Researcher: The target is the ribosome maturation factor RimM from a Clostridiales bacterium: MSMELIGVATKPQALKGQFRVKPSILNFKTFKKLDNVTIDSRQYNIESVSIRDTFVIIKLEGVDTCEQAEQFRNKQIFADIEVEVDTSFDLNRFAVIISGENIGNVTNINNFGSKDILTISGSQEIMAPIIDGLIIATDESAKTITMDKNIFESVAVYED

The starting design is a 94-residue minibinder: SDYVFVTQLSQEIFRLFGAKDYKMVKKHIMVLIKFELVLVENVMPPSAVEAKREISKTLDQIYEFVKNATNKQLRANFGLIMRTLAELFRRIMQ

Modelled complex:
């Protein structure tokens, strides 16, 4: 099944049925690419998406009042898409942490379609493709990326 | 998809080779090899023990060759390396 969790609905926004979504994905712009979402196994067409710093505002077709929007509070929102991590902009200059150790900073991100290759500069220059499971966590306030040690070691290429 | 990634990474390797940036050619080939090794484990069926072993061994050998290659050795073997990596990718994805 390709249905992916993309966020959780929170409070109604404005008076015409919009509501806030706390995203479960890193790239908020993914919401603008969607034609529809699924909530409680029901599919809804998206009329508009507004992206903010820490949340997204969605207007669904047929949801036109605050009362209607309130029914979605705390509901999980799913979409039938491949969830993409947009690392080309957001992760540049982040510190990379593996097993609690800062191994260097991201100094380049190069996109090759479905995957990016990171260049990490520390005591050595390292290149690694962002494969599934590599990134465990991203902390935007601390500007850190935490990576899985085993997956990192399987794909990392070190400077000679 | 994995096909798109491998195709676009290969195109960049050819571009870098044409630009004579052999340091970056080596690094990108080594990334491609590491990625194919991950695919051997994640895509090929567990029952294909001998094929997985053979492919992984060949990938490791190319990796060590590229890691240690002079620019002259890289230039001389570039076509063979890229054709071999493409064939191994096709075998993995079958």
């Amino acid at each position: 099944m390709s249905m992916e969790l993309i966020g959780v609905a929170t409070k109604p926004q404005a008076l015409k049925g919009q509501f806030r979504v706390k995203p479960s994905i890193l790239n908020f712009k993914t919401f603008k690419k969607l034609d529809n979402v699924t909530i409680d196994s029901r599919q809804y067409n998206i009329e508009s998406v507004s992206i903010r710093d820490t949340f997204v505002i969605i207007k669904l077709e047929g949801v036109d009042t605050c009362e209607q929007a309130e029914q979605f509070r705390n509901k999980q929102i799913f979409a039938d898409i491949e969830v993409e991590v947009d690392t080309s902009f957001d992760l540049n200059r982040f510190a990379v942490i593996i097993s609690g150790e800062n191994i260097g900073n991201v100094t380049n991100i190069n996109n090759f379609g479905s995957k990016d290759i990171l260049t990490i500069s520390g005591s050595q220059e390292i290149m690694a493709p962002i494969i599934d499971g590599l990134i465990i966590a991203t902390d935007e306030s601390a500007k850190t990326i935490t990576m899985d040690k085993n997956i990192f070691e399987s794909v990392a290429v070190y400077e000679d | 998809s994995d096909y798109v990634f491998v195709t676009q990474l290969s195109q960049e390797i050819f571009r870098l080779f044409g630009a004579k940036d052999y340091k970056m050619v080596k690094k990108h080939i080594m990334v491609l090899i590491k990625f194919e090794l991950v695919l051997v484990e994640n895509v090929m069926p567990p029952s294909a023990v001998e094929a997985k072993r053979e492919i992984s061994k060949t990938l490791d050998q190319i990796y060590e060759f590229v890691k240690n290659a002079t620019n002259k050795q890289l230039r001389a073997n570039f076509g063979l390396i890229m054709r071999t990596l493409a064939e191994l990718f096709r075998r993995i994805m079958q």

How does it sit?

Modeller: All structures and binding effects here are computed, not measured. On the binder's first helix, Phe5, Gln8, Leu9 and Glu12 gather around target Phe112. On its second, Val31 rests against target Ile117, Met127, Pro129 and Val157, while Lys23 and Lys27 form salt bridges with target Glu159 and Glu125, respectively.

Researcher: True or false: I33V/Q73E strengthens binding.

Modeller: False; predicted binding is essentially unchanged. Neither binder position touches the target steadily, before or after. A few contacts shift elsewhere, with no net benefit, so the starting design remains the running best.

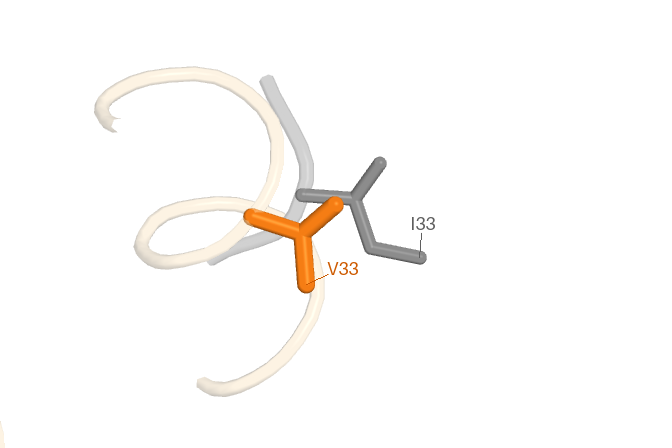
The binder's I33V site, old side chain gray and new orange; target residues would be blue, but none is close enough. Throughout, dashed lines are the polar contacts of just the one model drawn; the discussion ignores those that don't recur across predictions.

Researcher: Would K26G/V31L strengthen the grip?

Modeller: No, the modelled grip stays roughly where it was, and neither mutation is kept. Binder position 26 has no lasting contact either way. Leu31 retains target Ile117, Met127 and Val157 but loses Pro129, suggesting that this hydrophobic patch tolerates a longer side chain without rewarding it.

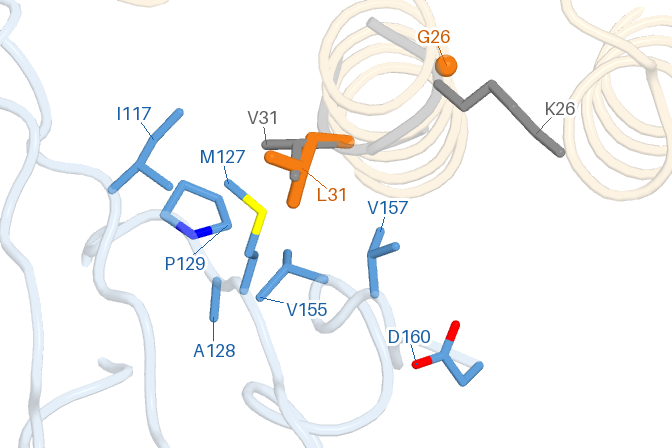
K26G/V31L, with target residues including Ile117, Met127, Pro129 and Val157.

Researcher: How would binding shift with E12D/K27M?

Modeller: It is predicted to weaken sharply, so both are dropped. The binder's shorter Asp12 still meets target Phe112. Met27 gives up the salt bridge to target Glu125 and lies against Met127, Val157 and Glu159. Binder Phe5 also loses target Pro129, hinting at poorer seating, but either mutation could be responsible.

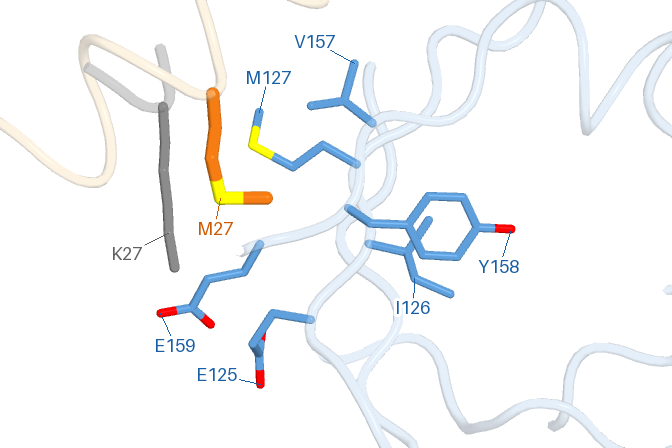
K27M near target Glu125, Met127 and Val157, with the old binder laid onto the new pose.

Researcher: Could Q8S/F35Q give a tighter hold?

Modeller: No, the predicted hold is far looser, with no reliable placement of the binder, and the pair is discarded. Binder Gln8 ordinarily touches target Phe112 and hydrogen-bonds to the Gly113 backbone, while Phe35 covers target Lys115 and Ile131. Small serine and polar glutamine plausibly strip away useful packing on both helices.

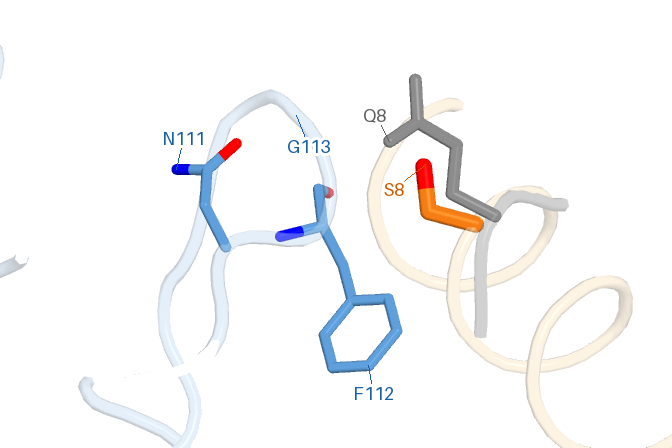
Q8S near target Asn111, Phe112 and Gly113, with the variant laid onto the earlier pose.

Researcher: Is G79D/R83Q expected to increase affinity?

Modeller: Yes, an increase is expected, and this becomes the running best. Both positions lie on the binder's fourth helix, without steady target contact before or after, so the contacts don't explain it. Replacing a helical glycine might stabilize the fold, but that is conjecture.

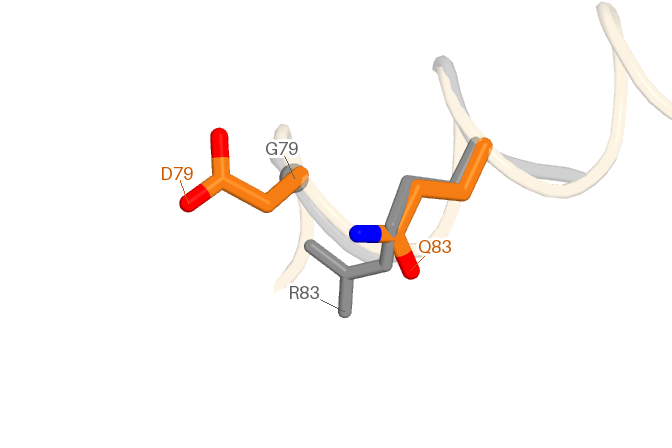
G79D/R83Q, with no target residue close enough to draw.

Researcher: True or false: Q8R/L9M strengthens binding.

Modeller: False; computed binding gets much weaker, and the running best stands. Binder Arg8 still touches target Phe112 but lacks glutamine's hydrogen bond to Gly113. Met9 keeps leucine's partners, target Phe112 and Ile117. Binder Phe5 loses target Pro129, so these longer, flexible side chains may unsettle the first helix.

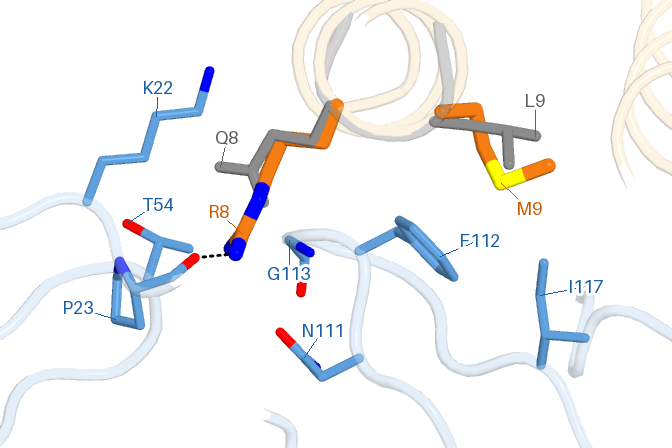
Q8R/L9M near target Phe112, Gly113 and Ile117, with the old binder laid onto the new pose.

Researcher: Would K27L/E64D strengthen the grip?

Modeller: Yes, it strengthens predicted binding and becomes the running best. Binder Lys27, by now bridging to target Glu125 and Glu159, becomes a leucine that still lies against Met127 and Glu159. Position 64, on the binder's third helix, stays out of steady contact. Those salt bridges appear dispensable, and leucine may suit the nonpolar methionine, though the mutations share the credit.

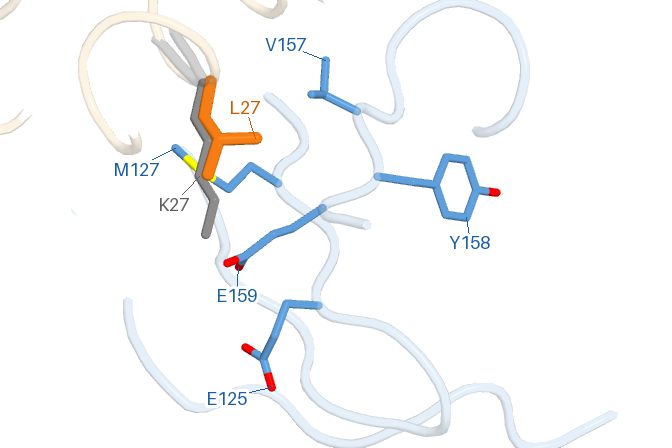
K27L, with target residues including Glu125, Met127 and Glu159.

Researcher: How would binding shift with Y3R/Q8V/F14R/Q73E?

Modeller: It would probably strengthen, and this predicted gain makes it the running best. Only binder position 8 steadily touches the target: valine gives up the hydrogen bond to Gly113 but stays against Phe112, which binder His28 now also reaches. A compact nonpolar group may suit that ring, although the other mutations could contribute indirectly.

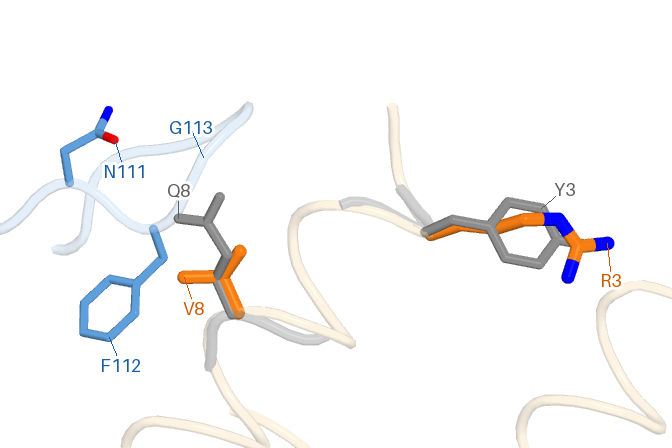
Q8V and Y3R, with target Asn111, Phe112 and Gly113.

Researcher: Could D2Y/V8S/E12K/K34M give a tighter hold?

Modeller: No, the computed hold is much looser, with no dependable binding position, so none is kept. In the running best, binder Asp2 grazes target Ser114 and Lys115, Val8 and Glu12 meet Phe112, and Lys34 meets Val155. Losing nonpolar surface at position 8 or reversing the charge at 12 could hurt, but the causes can't be separated.

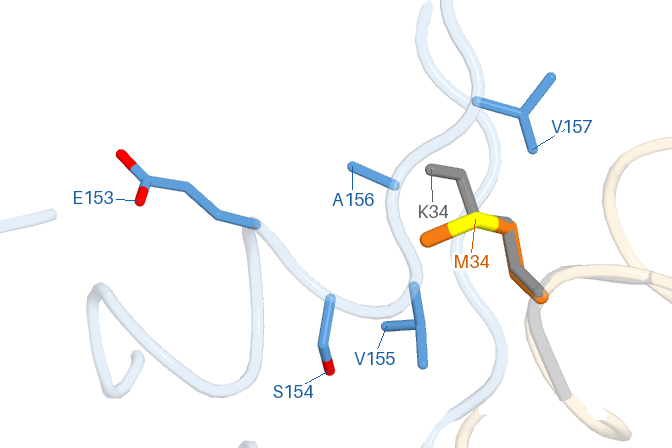
K34M near target Ser154, Val155 and Ala156, with the variant laid onto the earlier pose.

Researcher: Is V4I/V8L/L9F/Y63G expected to increase affinity?

Modeller: No; a large decrease is expected, and all are set aside. Binder Leu8 and Phe9 keep target Phe112, and Phe9 adds Ile117, but position 4 now only brushes Gly113. Binder Phe5 loses target Pro129, and His28 loses Phe112, which suggests crowding. Binder Gly63 also removes tyrosine's faint touch on target Ala156 and Val157, and may loosen its helix.

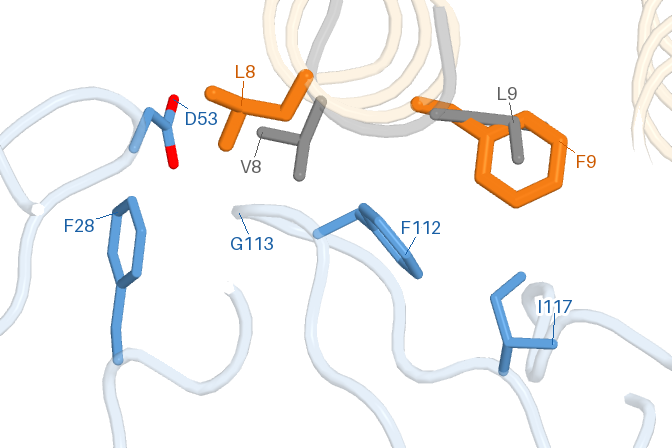
V8L and L9F near target Phe112, Gly113 and Ile117, with the old binder laid onto the new pose.

Researcher: True or false: L27W/Y63I strengthens binding.

Modeller: False; modelled binding hardly changes, and the running best stays. Binder Trp27 extends beyond leucine's partners to target Glu125, Ile126, Val157 and Tyr158, and hydrogen-bonds to the Val157 backbone. However, binder Ile63 has no steady contact, His28 loses target Phe112, and Val38 loses target Ile131. Local gains may be offset elsewhere.

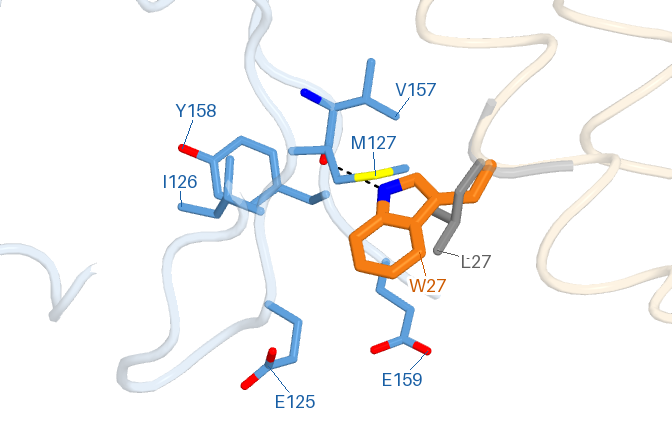
L27W, with target residues including Met127, Val157 and Tyr158.

Researcher: Would V31I/K34Y strengthen the grip?

Modeller: No, it greatly weakens the predicted grip and is not adopted. Binder Ile31 keeps all of valine's partners, while Tyr34 reaches past target Val155 to Ala156 and Val157. The contacts don't account for the drop, though the added bulk may fit poorly.

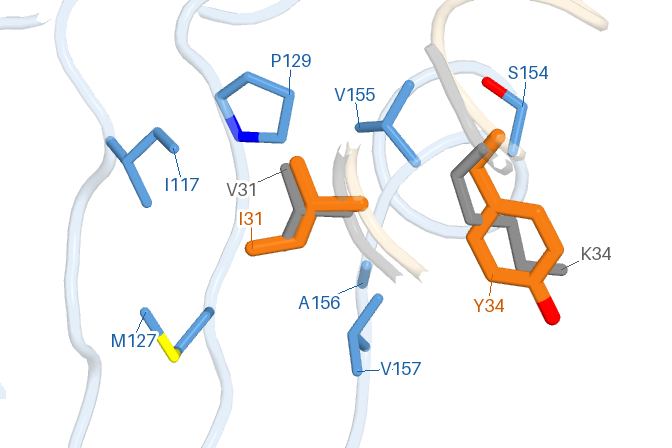
V31I/K34Y, with target residues including Met127, Pro129, Val155 and Val157.

Researcher: How would binding shift with E12D/L27N?

Modeller: It would likely weaken a great deal, by prediction, so both are dropped. Binder Asp12 still touches target Phe112. Asn27 keeps target Met127 but loses Glu159, and binder Val31 slips off Met127. Short, polar asparagine may cover this surface poorly, but E12D also appears in an earlier large decline and is equally suspect.

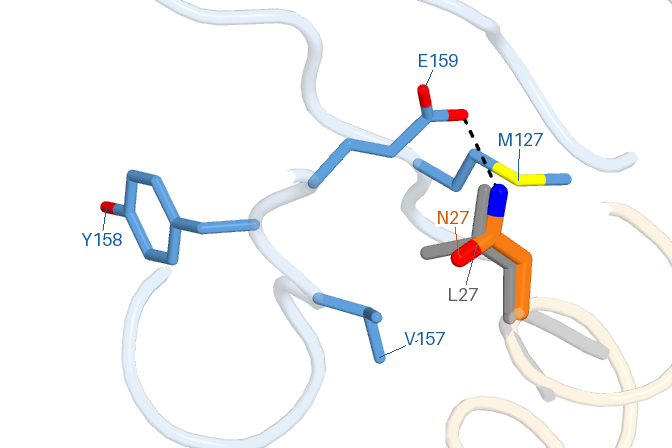
L27N, with target Met127, Val157, Tyr158 and Glu159.

Researcher: Could V4E/L27R give a tighter hold?

Modeller: No, the predicted hold stays similar, and the running best is unchanged. Binder Glu4 adds target Ser114 to valine's contact with Gly113. Arg27 keeps target Met127 and restores salt bridges to Glu125 and Glu159. The cost of shedding water from charged groups may cancel their attraction.

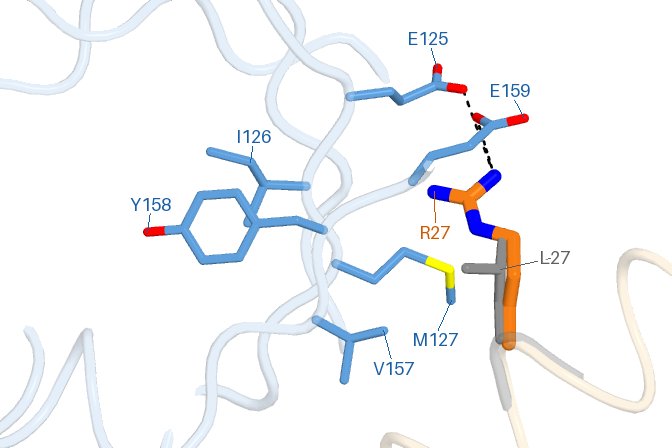
L27R, with target residues including Glu125, Met127 and Glu159.

Researcher: Is V8I/L27F expected to increase affinity?

Modeller: No; a decrease is expected, and neither is kept. Binder Ile8 stays on target Phe112, and Phe27 adds target Ile126, Val157 and Tyr158, but binder His28 loses Phe112. Since tryptophan at 27 seems tolerated, bulk there is an incomplete explanation; the larger residue at 8 may contribute.

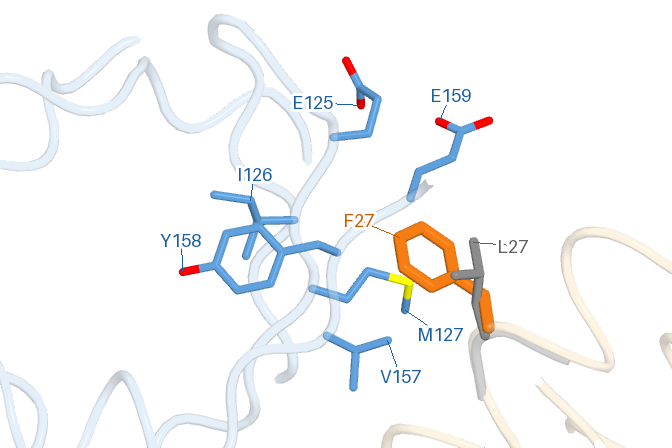
L27F, with target residues including Ile126, Met127, Val157 and Tyr158.

Researcher: True or false: F5W/K34F strengthens binding.

Modeller: False; predicted binding is far weaker, with no trustworthy arrangement of the complex, so the pair is discarded. Binder Phe5 ordinarily nestles among target Phe112, Lys115, Ile117 and Pro129, where tryptophan may be too large. Swapping binder Lys34 for a rigid ring beside target Val155 could also be responsible.

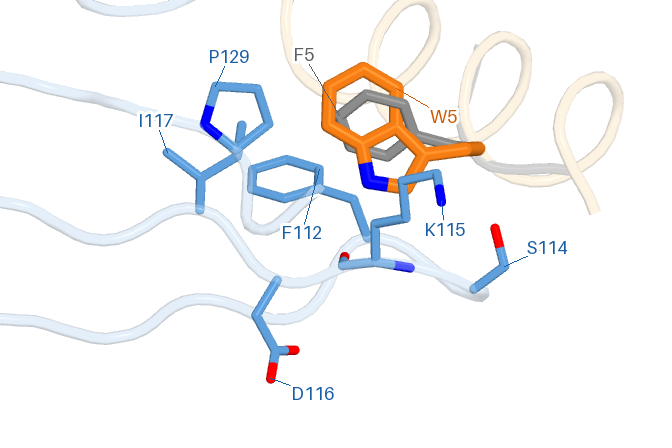
F5W near target Phe112, Lys115, Ile117 and Pro129, with the variant laid onto the earlier pose.

Researcher: Which design comes out best overall?

Modeller: The one carrying Y3R/Q8V/F14R/K27L/E64D/Q73E/G79D/R83Q. It has a confidently modelled interface and is predicted to bind far better than the start: SDRVFVTVLSQEIRRLFGAKDYKMVKLHIMVLIKFELVLVENVMPPSAVEAKREISKTLDQIYDFVKNATNKELRANFDLIMQTLAELFRRIMQ

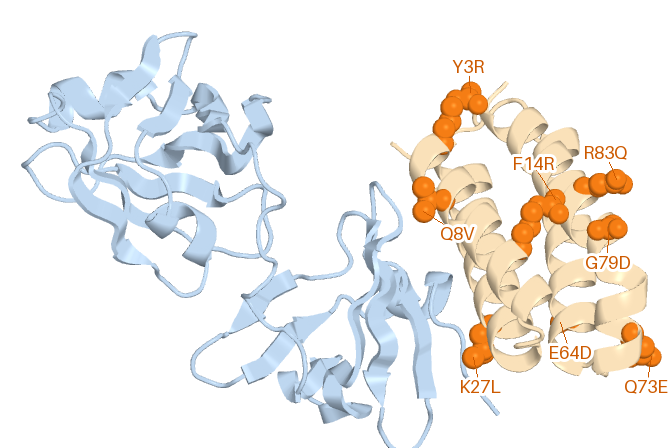
The final complex, target pale blue and binder pale orange, with side chains that differ from the start as orange spheres.

Researcher: What does this target want from a binder?

Modeller: The predictions favor closely fitting, largely nonpolar packing from two helices. On the binder's first, that means aromatic Phe5 between target Phe112 and Pro129, with compact Val8, Leu9 and Glu12 around Phe112. On the second, it means Val31 on the central hydrophobic patch, Leu27 and His28 on target Met127, Met30 on Val157, and Phe35 and Val38 on Ile131. Binder Lys23 supplies a salt bridge to target Glu159, and Lys34 lies along Val155.

Binder position 27 also appears to accept arginine or tryptophan, without overall gain. The predictions lean against extra bulk at 5, 8 and 9, serine at 8, aspartate at 12, and replacing Lys34 or Phe35, although every round combines mutations, leaving individual blame uncertain. Additional contacts alone don't ensure better predicted binding, and positions away from the interface can matter too.